# Heavy-Chain and Light-Chain Mutations Against an HPr Family Phosphocarrier Protein

The target is an HPr family phosphocarrier protein, and the starting binder is an antibody Fv, a paired heavy-chain and light-chain variable domain.

Target sequence: MGILNSKTNSNSDPEDPNSNKVVREFVVGNKLGLHARPAAMFVRIANRYNSEIWVEKDGEEINGKSIMGLMLLAAGCGSRLKVTAIGPDARDAVGDLQELISRKFDEE

Starting design: VH: QVQLVQSGAEVKKPGASVKVSCKASGYTSTLVLIHWVRQAPGQGLEWMGTIIHNGGTPNYAQKFQGRVSMTRDTSTSTVYMELSSLRYEDTAVYYCARNGVYTRGRGGGRAYDGLDYWGQGTLVTVSS VL: QSVLTQPASVSGSPGQSITISCTGTSSDFDLDNYVSWYQQHPGKAPKLMIYENSPRPSGVSSRFSGSKSGNTASLTISGLQAEDEADYYCFSIQLDFVLVFGGGTKLTVL

Modelled complex:
Amino acid sequence: MGILNSKTNSNSDPEDPNSNKVVREFVVGNKLGLHARPAAMFVRIANRYNSEIWVEKDGEEINGKSIMGLMLLAAGCGSRLKVTAIGPDARDAVGDLQELISRKFDEE
Amino acid sequence: QVQLVQSGAEVKKPGASVKVSCKASGYTSTLVLIHWVRQAPGQGLEWMGTIIHNGGTPNYAQKFQGRVSMTRDTSTSTVYMELSSLRYEDTAVYYCARNGVYTRGRGGGRAYDGLDYWGQGTLVTVSS
Amino acid sequence: QSVLTQPASVSGSPGQSITISCTGTSSDFDLDNYVSWYQQHPGKAPKLMIYENSPRPSGVSSRFSGSKSGNTASLTISGLQAEDEADYYCFSIQLDFVLVFGGGTKLTVL
Repeated sequence: MGILNSKTNSNSDPEDPNSNKVVREFVVGNKLGLHARPAAMFVRIANRYNSEIWVEKDGEEINGKSIMGLMLLAAGCGSRLKVTAIGPDARDAVGDLQELISRKFDEE
Repeated sequence: QVQLVQSGAEVKKPGASVKVSCKASGYTSTLVLIHWVRQAPGQGLEWMGTIIHNGGTPNYAQKFQGRVSMTRDTSTSTVYMELSSLRYEDTAVYYCARNGVYTRGRGGGRAYDGLDYWGQGTLVTVSS
Repeated sequence: QSVLTQPASVSGSPGQSITISCTGTSSDFDLDNYVSWYQQHPGKAPKLMIYENSPRPSGVSSRFSGSKSGNTASLTISGLQAEDEADYYCFSIQLDFVLVFGGGTKLTVL
């Protein structure tokens, strides 16, 4: 099976059938940011998947399956987060996390 | 190497306060998170609270809310735990412990769920 | 002990394997979060043996293994040695950033 050509890997390449790595950037949209409740919701979704999930803010990267790590980022409203998923279900994982973040963690 | 060095043992009377220090050295990550854990004689480990780096508000166990204050002096890489209105049951060894940061192929500065380095402990005895 | 239950004691002979359990209650929904394990010898600070359910820090013997299934985490020590005699604590985080230790298990090596 051939390797699909990609010029850059800025967020992900959904046309690459051999890619186990998906990278996508999100903006925290809820007023209170990534406090304990959103962190728990994020981790619950991340734990459904076998892929590693990493979250980066301002050059610091944490395990996206760690509630402690997510709160340590101190990501307020407007924060930019880079989510990296690595594994065979990475696309599905990032898709579900994207949906959660787009709903503002079901908060204002 | 990573090291957490705590202040020495203290003897206090009931009603007094104690302030224990924890000086950190030997790590390069700016992601610093220190937990305070105590252990009464013959008892298990009890989490008291956590101080999160860079302007985070400390998180205290509800049992100690109102009596505990955790602070930091970034210029000396030192964190402090102050426990006020001491009682006899506050007699314990008080530990500081760092949240884990591992770099094994995952890049520097990553935080993981684990208390990987502990101070040597500070015995606080509350007696009349 | 709040929400993490460990047996008070376990014992085994040199060379055998033992398992220490750590079970959350129905009110401890955070056991889908990571569990870590700590070894403590008398008079010493605790030492991290297992983090994030199963990985070992550098320098921890492969005789120590961790797992989690459902609401129970387990620490298994194979090839028991005299120096394994210690107290063992599980640790987990609950929502609202509340950190909880199990009550501890005294391991005796006969």

Every structure and binding effect described here is a computed estimate, not a measurement, and would need experiments to confirm it. Residues are numbered sequentially along each chain, not by an antibody scheme.

## Round 1: heavy-chain T30S

T30 sits in the first heavy-chain binding loop, CDR-H1, and had no lasting contact with the target. The mutation trades threonine for serine, which keeps the hydroxyl and drops a methyl group.

The T30S variant binds the target about equally, probably. S30 made no steady contact either, so a small change at a spot away from the interface had little to act on. The working design stayed as it was.

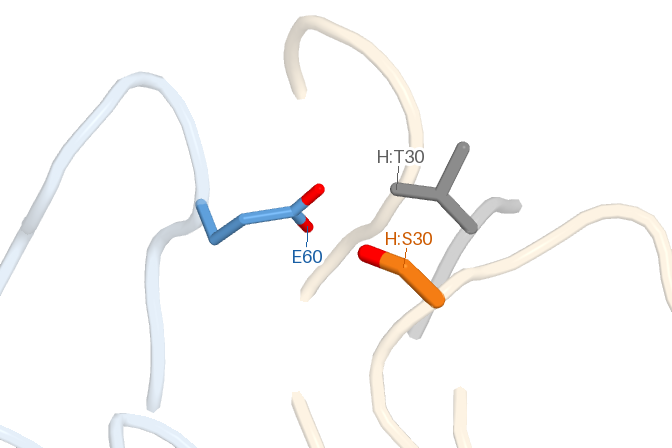
Heavy-chain T30S, with the old side chain in gray, the new one in orange and the target's E60 in blue. Here and below, any dashes link polar atoms that lie close in one sampled model; some don't hold up in repeat predictions, and the text doesn't count them.

## Round 2: heavy-chain D113E with light-chain F29L

D113, in the third heavy-chain loop (CDR-H3), hydrogen-bonded to the target's S66. F29, in the first light-chain loop (CDR-L1), had no steady partner. The pair lengthened the acid at 113 and replaced an aromatic ring with leucine at 29.

The predicted interaction made by this double variant keeps the strength of the working design. E113 held the bond to S66, packed against S66 and M68, and added a side-chain hydrogen bond to the backbone of M68. L29 still touched nothing steadily. Glutamate preserves the negative charge, which may be why the swap was tolerated, but the contacts don't explain why the extra ones brought no gain. Neither mutation was carried forward.

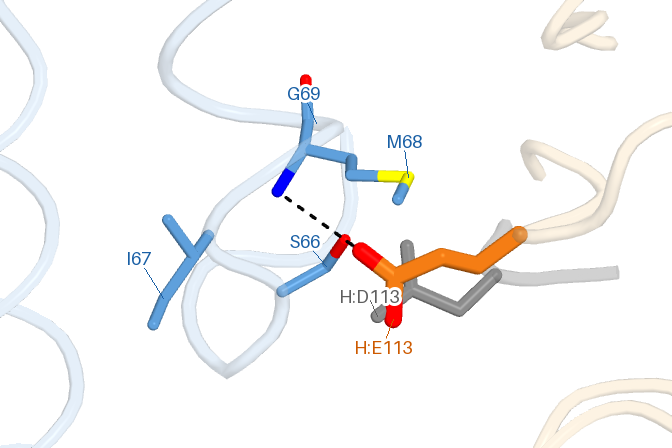
Heavy-chain D113E beside target residues S66, I67, M68 and G69.

## Round 3: heavy-chain R106W

R106 is also in CDR-H3, but it made no stable contact with the target. Tryptophan replaces its long, positively charged side chain with a large aromatic one.

Should the binder carry R106W, its affinity for the target is expected to hold steady. W106 found no lasting contact, so even this drastic change in chemistry probably went unfelt at the interface. R106 remained in the working design.

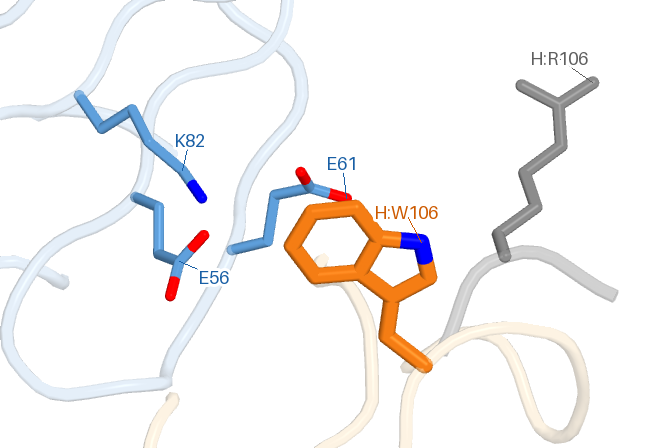
Heavy-chain R106W, with the old binder laid onto the new pose, near target residues E56, E61 and K82.

## Round 4: heavy-chain T30D with heavy-chain N99L

This round returned to position 30 in CDR-H1 and paired it with N99 in CDR-H3. T30 had no steady contact, and N99 only grazed the target's M68. The mutations put a negative charge at 30 and a greasy side chain at 99.

Predicted binding outlook for T30D with N99L: likely neutral. L99 did pack against M68, as a hydrophobic residue beside a methionine might. The pose also shifted, and light-chain N33 gained side-chain hydrogen bonds to the backbones of K65 and I67. D30 touched nothing steadily. Why these additions left the prediction level is not clear from the contacts. The working design was unchanged.

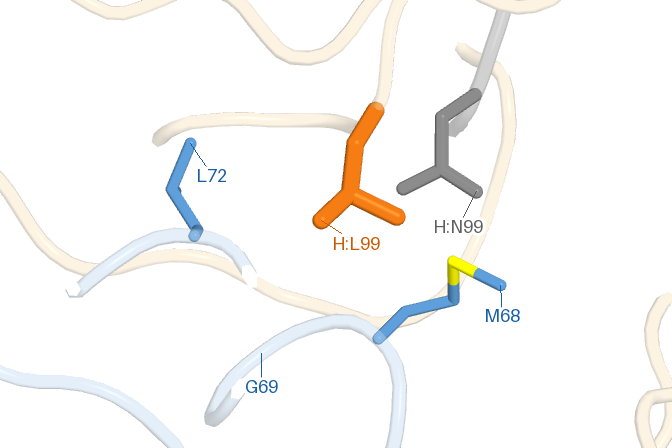
Heavy-chain N99L beside target residues M68, G69 and L72.

## Round 5: heavy-chain G109L with light-chain F97D

G109, in CDR-H3, lightly brushed the target's E60 and E61. F97, in the third light-chain loop (CDR-L3), packed against M68 and M71. One mutation added a bulky hydrophobic side chain, and the other swapped an aromatic ring for a small acid.

Predicted binding strength for the G109L and F97D variant seems lower than for the working design. L109 did no more than brush the same two glutamates. D97 moved to A36 and R37, with a side-chain hydrogen bond to the backbone of R37, and the pose shifted. Losing an aromatic side chain from the two methionines is a plausible cause, though the two mutations were not separated. Both were dropped.

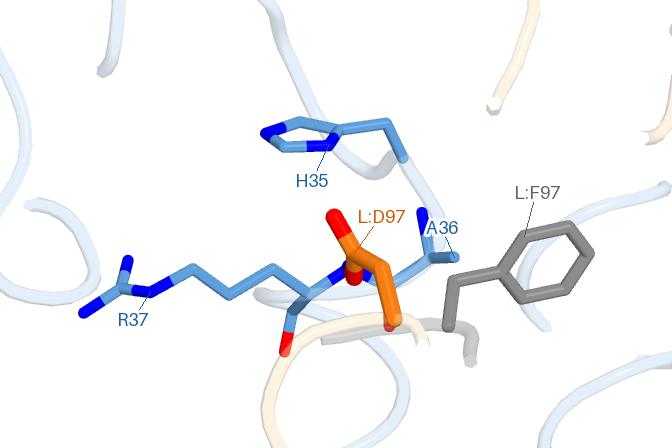
Light-chain F97D, with the old binder laid onto the new pose, near target residues H35, A36 and R37.

## Round 6: heavy-chain A111V with light-chain L95I

A111, in CDR-H3, made only passing contact with E61, I62 and L72. L95, in CDR-L3, did the same with A40, R44 and I67. Both mutations stay hydrophobic: valine is larger than alanine, while isoleucine rearranges leucine's bulk.

The A111V and L95I variant binds the target about equally, probably. V111 now packed against I62, G69 and L72, as its extra bulk would allow, but I95 kept only a slight touch on R44. The gain on one side may have been too small to register. The working design kept A111 and L95.

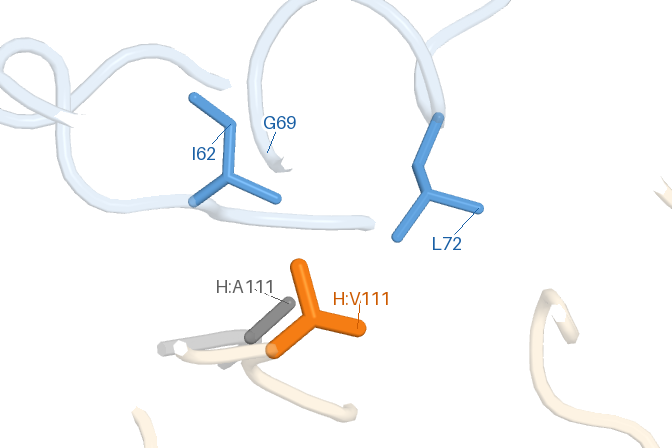
Heavy-chain A111V beside target residues I62, G69 and L72.

## Round 7: heavy-chain D113I with light-chain L99Y

D113 came up again, still hydrogen-bonded to S66. Its partner this time was L99 in CDR-L3, which packed against M68. The pair put a hydrophobic side chain at 113 and a larger, aromatic one with a hydroxyl at 99.

The interaction made by this double variant is predicted to lose a great deal of strength against the working design. The model could not place the complex reliably, so there are no new contacts to interpret. Isoleucine's side chain cannot hydrogen-bond to S66, which may have contributed, but L99Y could equally be involved. Neither mutation was kept.

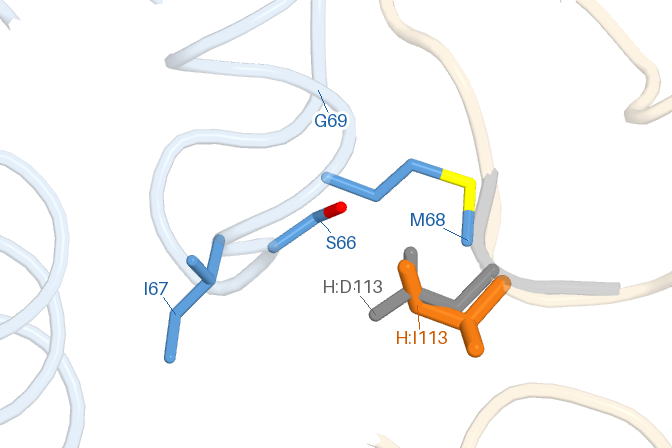
Heavy-chain D113I, laid onto the earlier design's pose, near target residues S66, I67, M68 and G69.

## Round 8: heavy-chain D113N

Here position 113 changed alone. Asparagine is close to aspartate in size and still polar, but it has no negative charge. The residue being replaced was the one hydrogen-bonded to S66.

Should the binder carry D113N, its affinity for the target is expected to fall. N113 made no steady contact, and the pose shifted. Heavy-chain I52 reached M71, A111 reached M68, and light-chain D30 formed a salt bridge with R44. Against that, light-chain D32 lost its backbone hydrogen bond to N47, and Y34 lost its hydrogen bond to N63 and its packing on K65. The missing negative charge is the likeliest root of the change. D113 stayed.

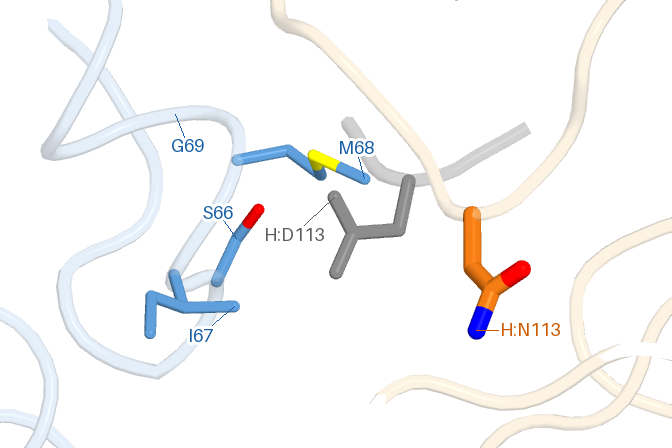
Heavy-chain D113N beside target residues S66, I67, M68 and G69.

## Round 9: heavy-chain D113W with light-chain I93E

D113 still held S66, while I93 in CDR-L3 packed against I67 and M68. The mutations placed a large aromatic side chain at 113 and a charged one at 93.

Predicted binding outlook for D113W with I93E: likely negative. W113 packed against M68 but gave up the hydrogen bond to S66, and E93 kept I67 while losing M68. A charged side chain is a poor match for hydrophobic neighbors, and the acid at 113 was gone too. Either change could be responsible. The working design carried on without them.

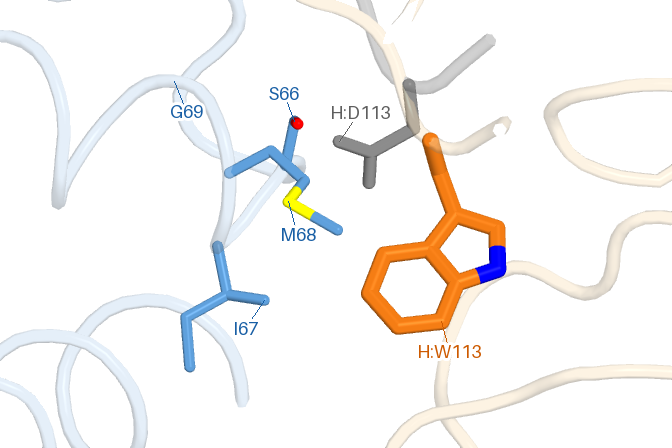
Heavy-chain D113W beside target residues S66, I67, M68 and G69.

## Round 10: heavy-chain R106K

R106, which had no stable target contact, was replaced by lysine, another long side chain with a positive charge.

Predicted binding strength for the R106K variant seems level with the working design. K106 made no steady contact either. As with tryptophan here, the likely reason is that this position sits outside the working interface. R106 was retained.

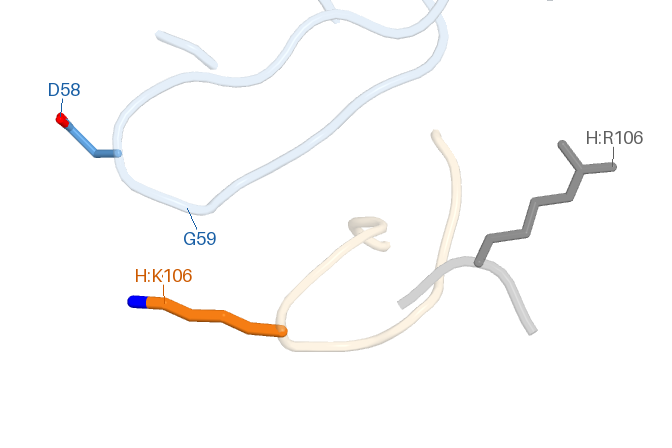
Heavy-chain R106K, with the old binder laid onto the new pose, near target residues D58 and G59.

## Round 11: heavy-chain Y112F with light-chain F29Q

Y112, in CDR-H3, and F29, in CDR-L1, both lacked steady contacts. The first mutation removes only a hydroxyl, and the second replaces an aromatic ring with a polar side chain.

The Y112F and F29Q variant binds the target about equally, probably. Neither new residue settled onto the target, though heavy-chain I52 now packed against M71. With no direct contacts at stake, a level result is unsurprising. Y112 and F29 remained.

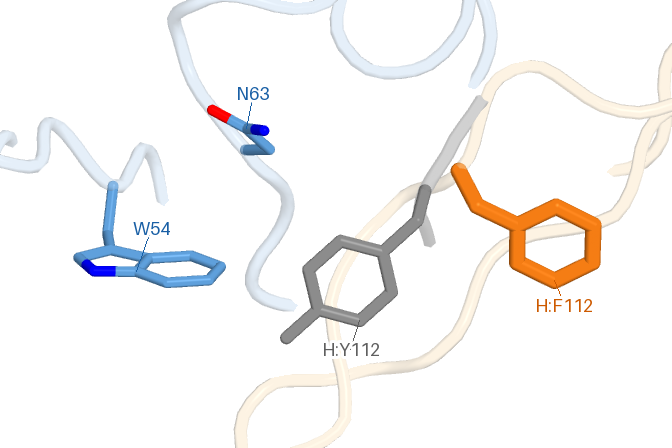
Heavy-chain Y112F near target residues W54 and N63.

## Round 12: light-chain Y34H

Y34, in CDR-L1, hydrogen-bonded to N63 and packed against N63, K65 and S66. Histidine is smaller, though still aromatic and polar.

The interaction made by the Y34H variant is predicted to keep the strength of the working design. That is surprising, because H34 retained only a faint touch on K65. The pose shifted, and heavy-chain R104 formed a backbone-to-backbone hydrogen bond with E61, which may have offset part of the loss. Y34 stayed in the working design.

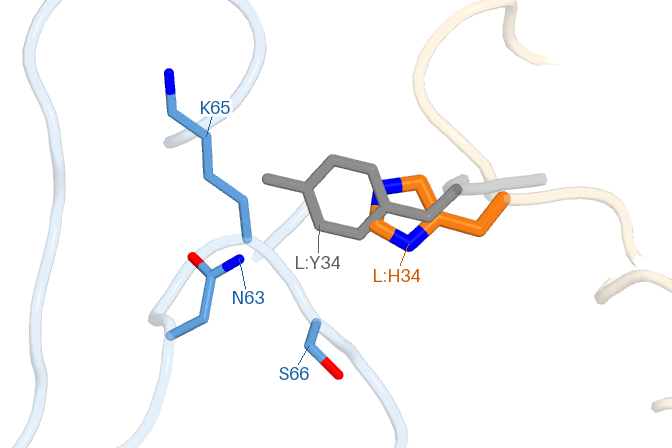
Light-chain Y34H beside target residues N63, K65 and S66.

## Round 13: light-chain F29H

F29, without a steady contact, was replaced by histidine, a smaller and more polar ring.

Should the binder carry F29H, its affinity for the target is expected to hold steady. H29 grazed R44 and nothing more, probably too little to matter. The working design again went forward unchanged.

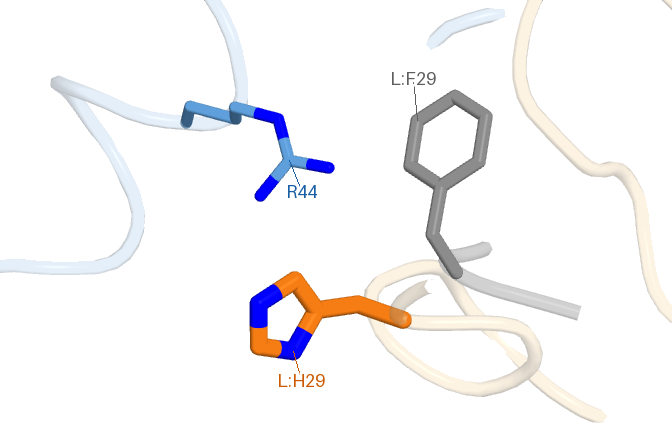
Light-chain F29H near target residue R44.

## Round 14: heavy-chain N99Y

N99 in CDR-H3 still only grazed M68. Tyrosine brings a large aromatic ring and a hydroxyl to that position.

Predicted binding outlook for N99Y: likely positive. Y99 packed against M68 and L72, and its side chain hydrogen-bonded to S66 and to the backbone of G69. The pose shifted: A111 gained a backbone-to-backbone hydrogen bond with E61, and light-chain N33 bonded to the backbones of K65 and I67. Leucine at 99, tested alongside T30D, had also packed on M68 and brought the N33 bonds, but it cannot hydrogen-bond through its side chain. Tyrosine's mix of ring and hydroxyl is therefore a reasonable explanation. N99Y became part of the working design.

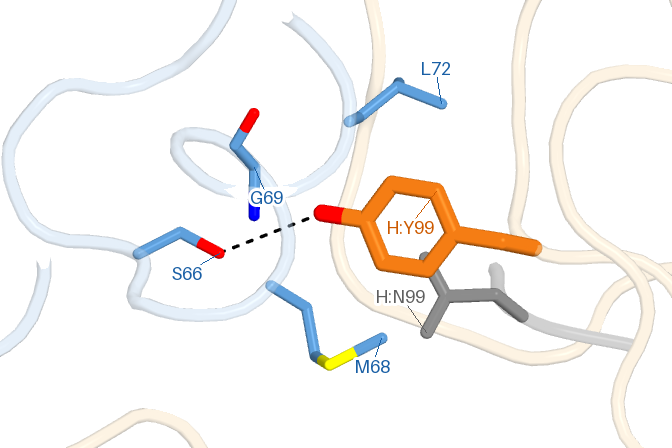
Heavy-chain N99Y beside target residues S66, M68, G69 and L72.

## Round 15: light-chain Y34H, now with Y99

The histidine mutation was repeated in the updated design. Y34 still hydrogen-bonded to N63 and packed against N63, K65 and S66.

Predicted binding strength for the Y34H variant seems far lower than for the working design. H34 again just skimmed K65. The pose shifted, and heavy-chain R104 took over the packing on W54 and the salt bridge with E61 that R110 had made. A111 also lost its backbone bond with E61. The smaller ring may be unable to replace tyrosine's contacts in this pose, so the cost of the mutation appears to depend on its surroundings. Y34 was kept.

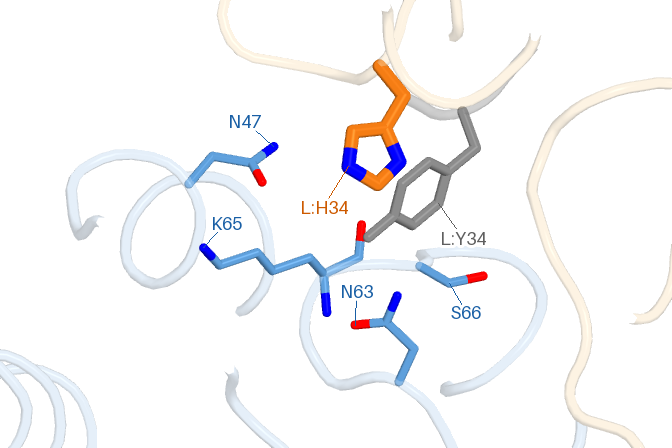
Light-chain Y34H in the Y99 design, beside target residues N47, N63, K65 and S66.

## Round 16: heavy-chain A111V with light-chain L95I, now with Y99

This pair was also repeated with Y99 present. A111 now had its backbone-to-backbone hydrogen bond with E61, while L95 merely brushed R44.

The A111V and L95I variant binds the target better, probably. V111 kept the backbone bond and packed against I62 and L72. I95 packed against A40 and R44, and heavy-chain R110 added packing on E61. Better-filled hydrophobic contacts are a likely reason, though the two mutations were never separated. Both joined the working design.

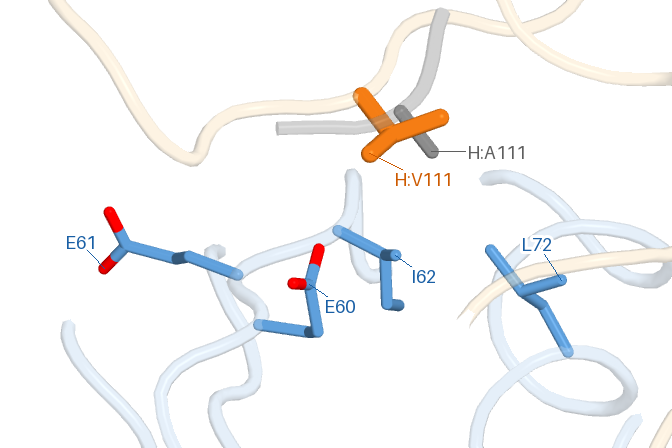
Heavy-chain A111V in the Y99 design, beside target residues E60, E61, I62 and L72.

## The final design

The best design overall carries heavy-chain N99Y and A111V with light-chain L95I. It is predicted to bind far better than the starting design, and its modelled interface is confident.

Final design: VH: QVQLVQSGAEVKKPGASVKVSCKASGYTSTLVLIHWVRQAPGQGLEWMGTIIHNGGTPNYAQKFQGRVSMTRDTSTSTVYMELSSLRYEDTAVYYCARYGVYTRGRGGGRVYDGLDYWGQGTLVTVSS VL: QSVLTQPASVSGSPGQSITISCTGTSSDFDLDNYVSWYQQHPGKAPKLMIYENSPRPSGVSSRFSGSKSGNTASLTISGLQAEDEADYYCFSIQIDFVLVFGGGTKLTVL

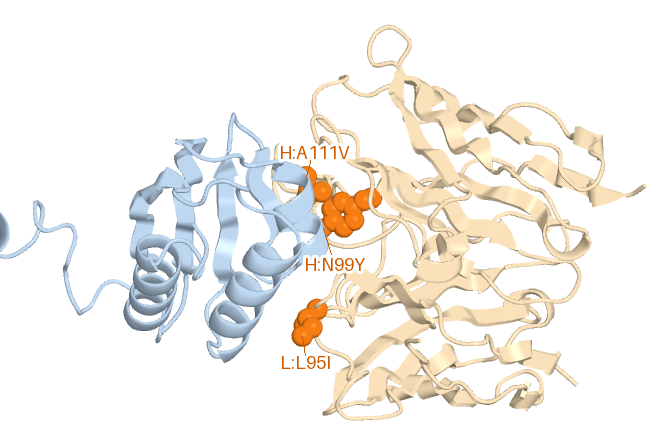
The whole final complex, with the target in pale blue, the binder in pale orange and the side chains that differ from the start as orange spheres.

## What this target wants from a binder

The predictions favor a hydrophobic center ringed by polar and charged contacts. The target's M68, M71 and L72 form much of that center. In the final model they are met by heavy-chain L31, L33, H35 and I52 and by light-chain F97 and L99. Most of these were never varied. F97D and L99Y appeared only in pairs that fared worse, so keeping the originals is the cautious choice.

Heavy-chain 99 favors tyrosine, which combines packing with hydrogen bonds to S66 and the backbone of G69. Leucine, tested with another mutation, brought no predicted gain. Heavy-chain 113 favors an acid. Glutamate was tolerated, asparagine alone was worse, and isoleucine and tryptophan both appeared in weaker pairs.

Light-chain Y34 is best kept once Y99 is present, since histidine was neutral before that change and very costly after it. Valine at heavy-chain 111 and isoleucine at light-chain 95 are favored together in the Y99 design, with their separate shares unknown. Heavy-chain R110, untested here, pairs its positive charge with the target's E61 and looks worth preserving.

What the predictions advise against is losing the negative charge at heavy-chain 113 and, more tentatively, placing acids at light-chain 93 or 97, against the hydrophobic center. Changes at heavy-chain 30 and 106 and light-chain 29 made little predicted difference, so effort is better spent elsewhere.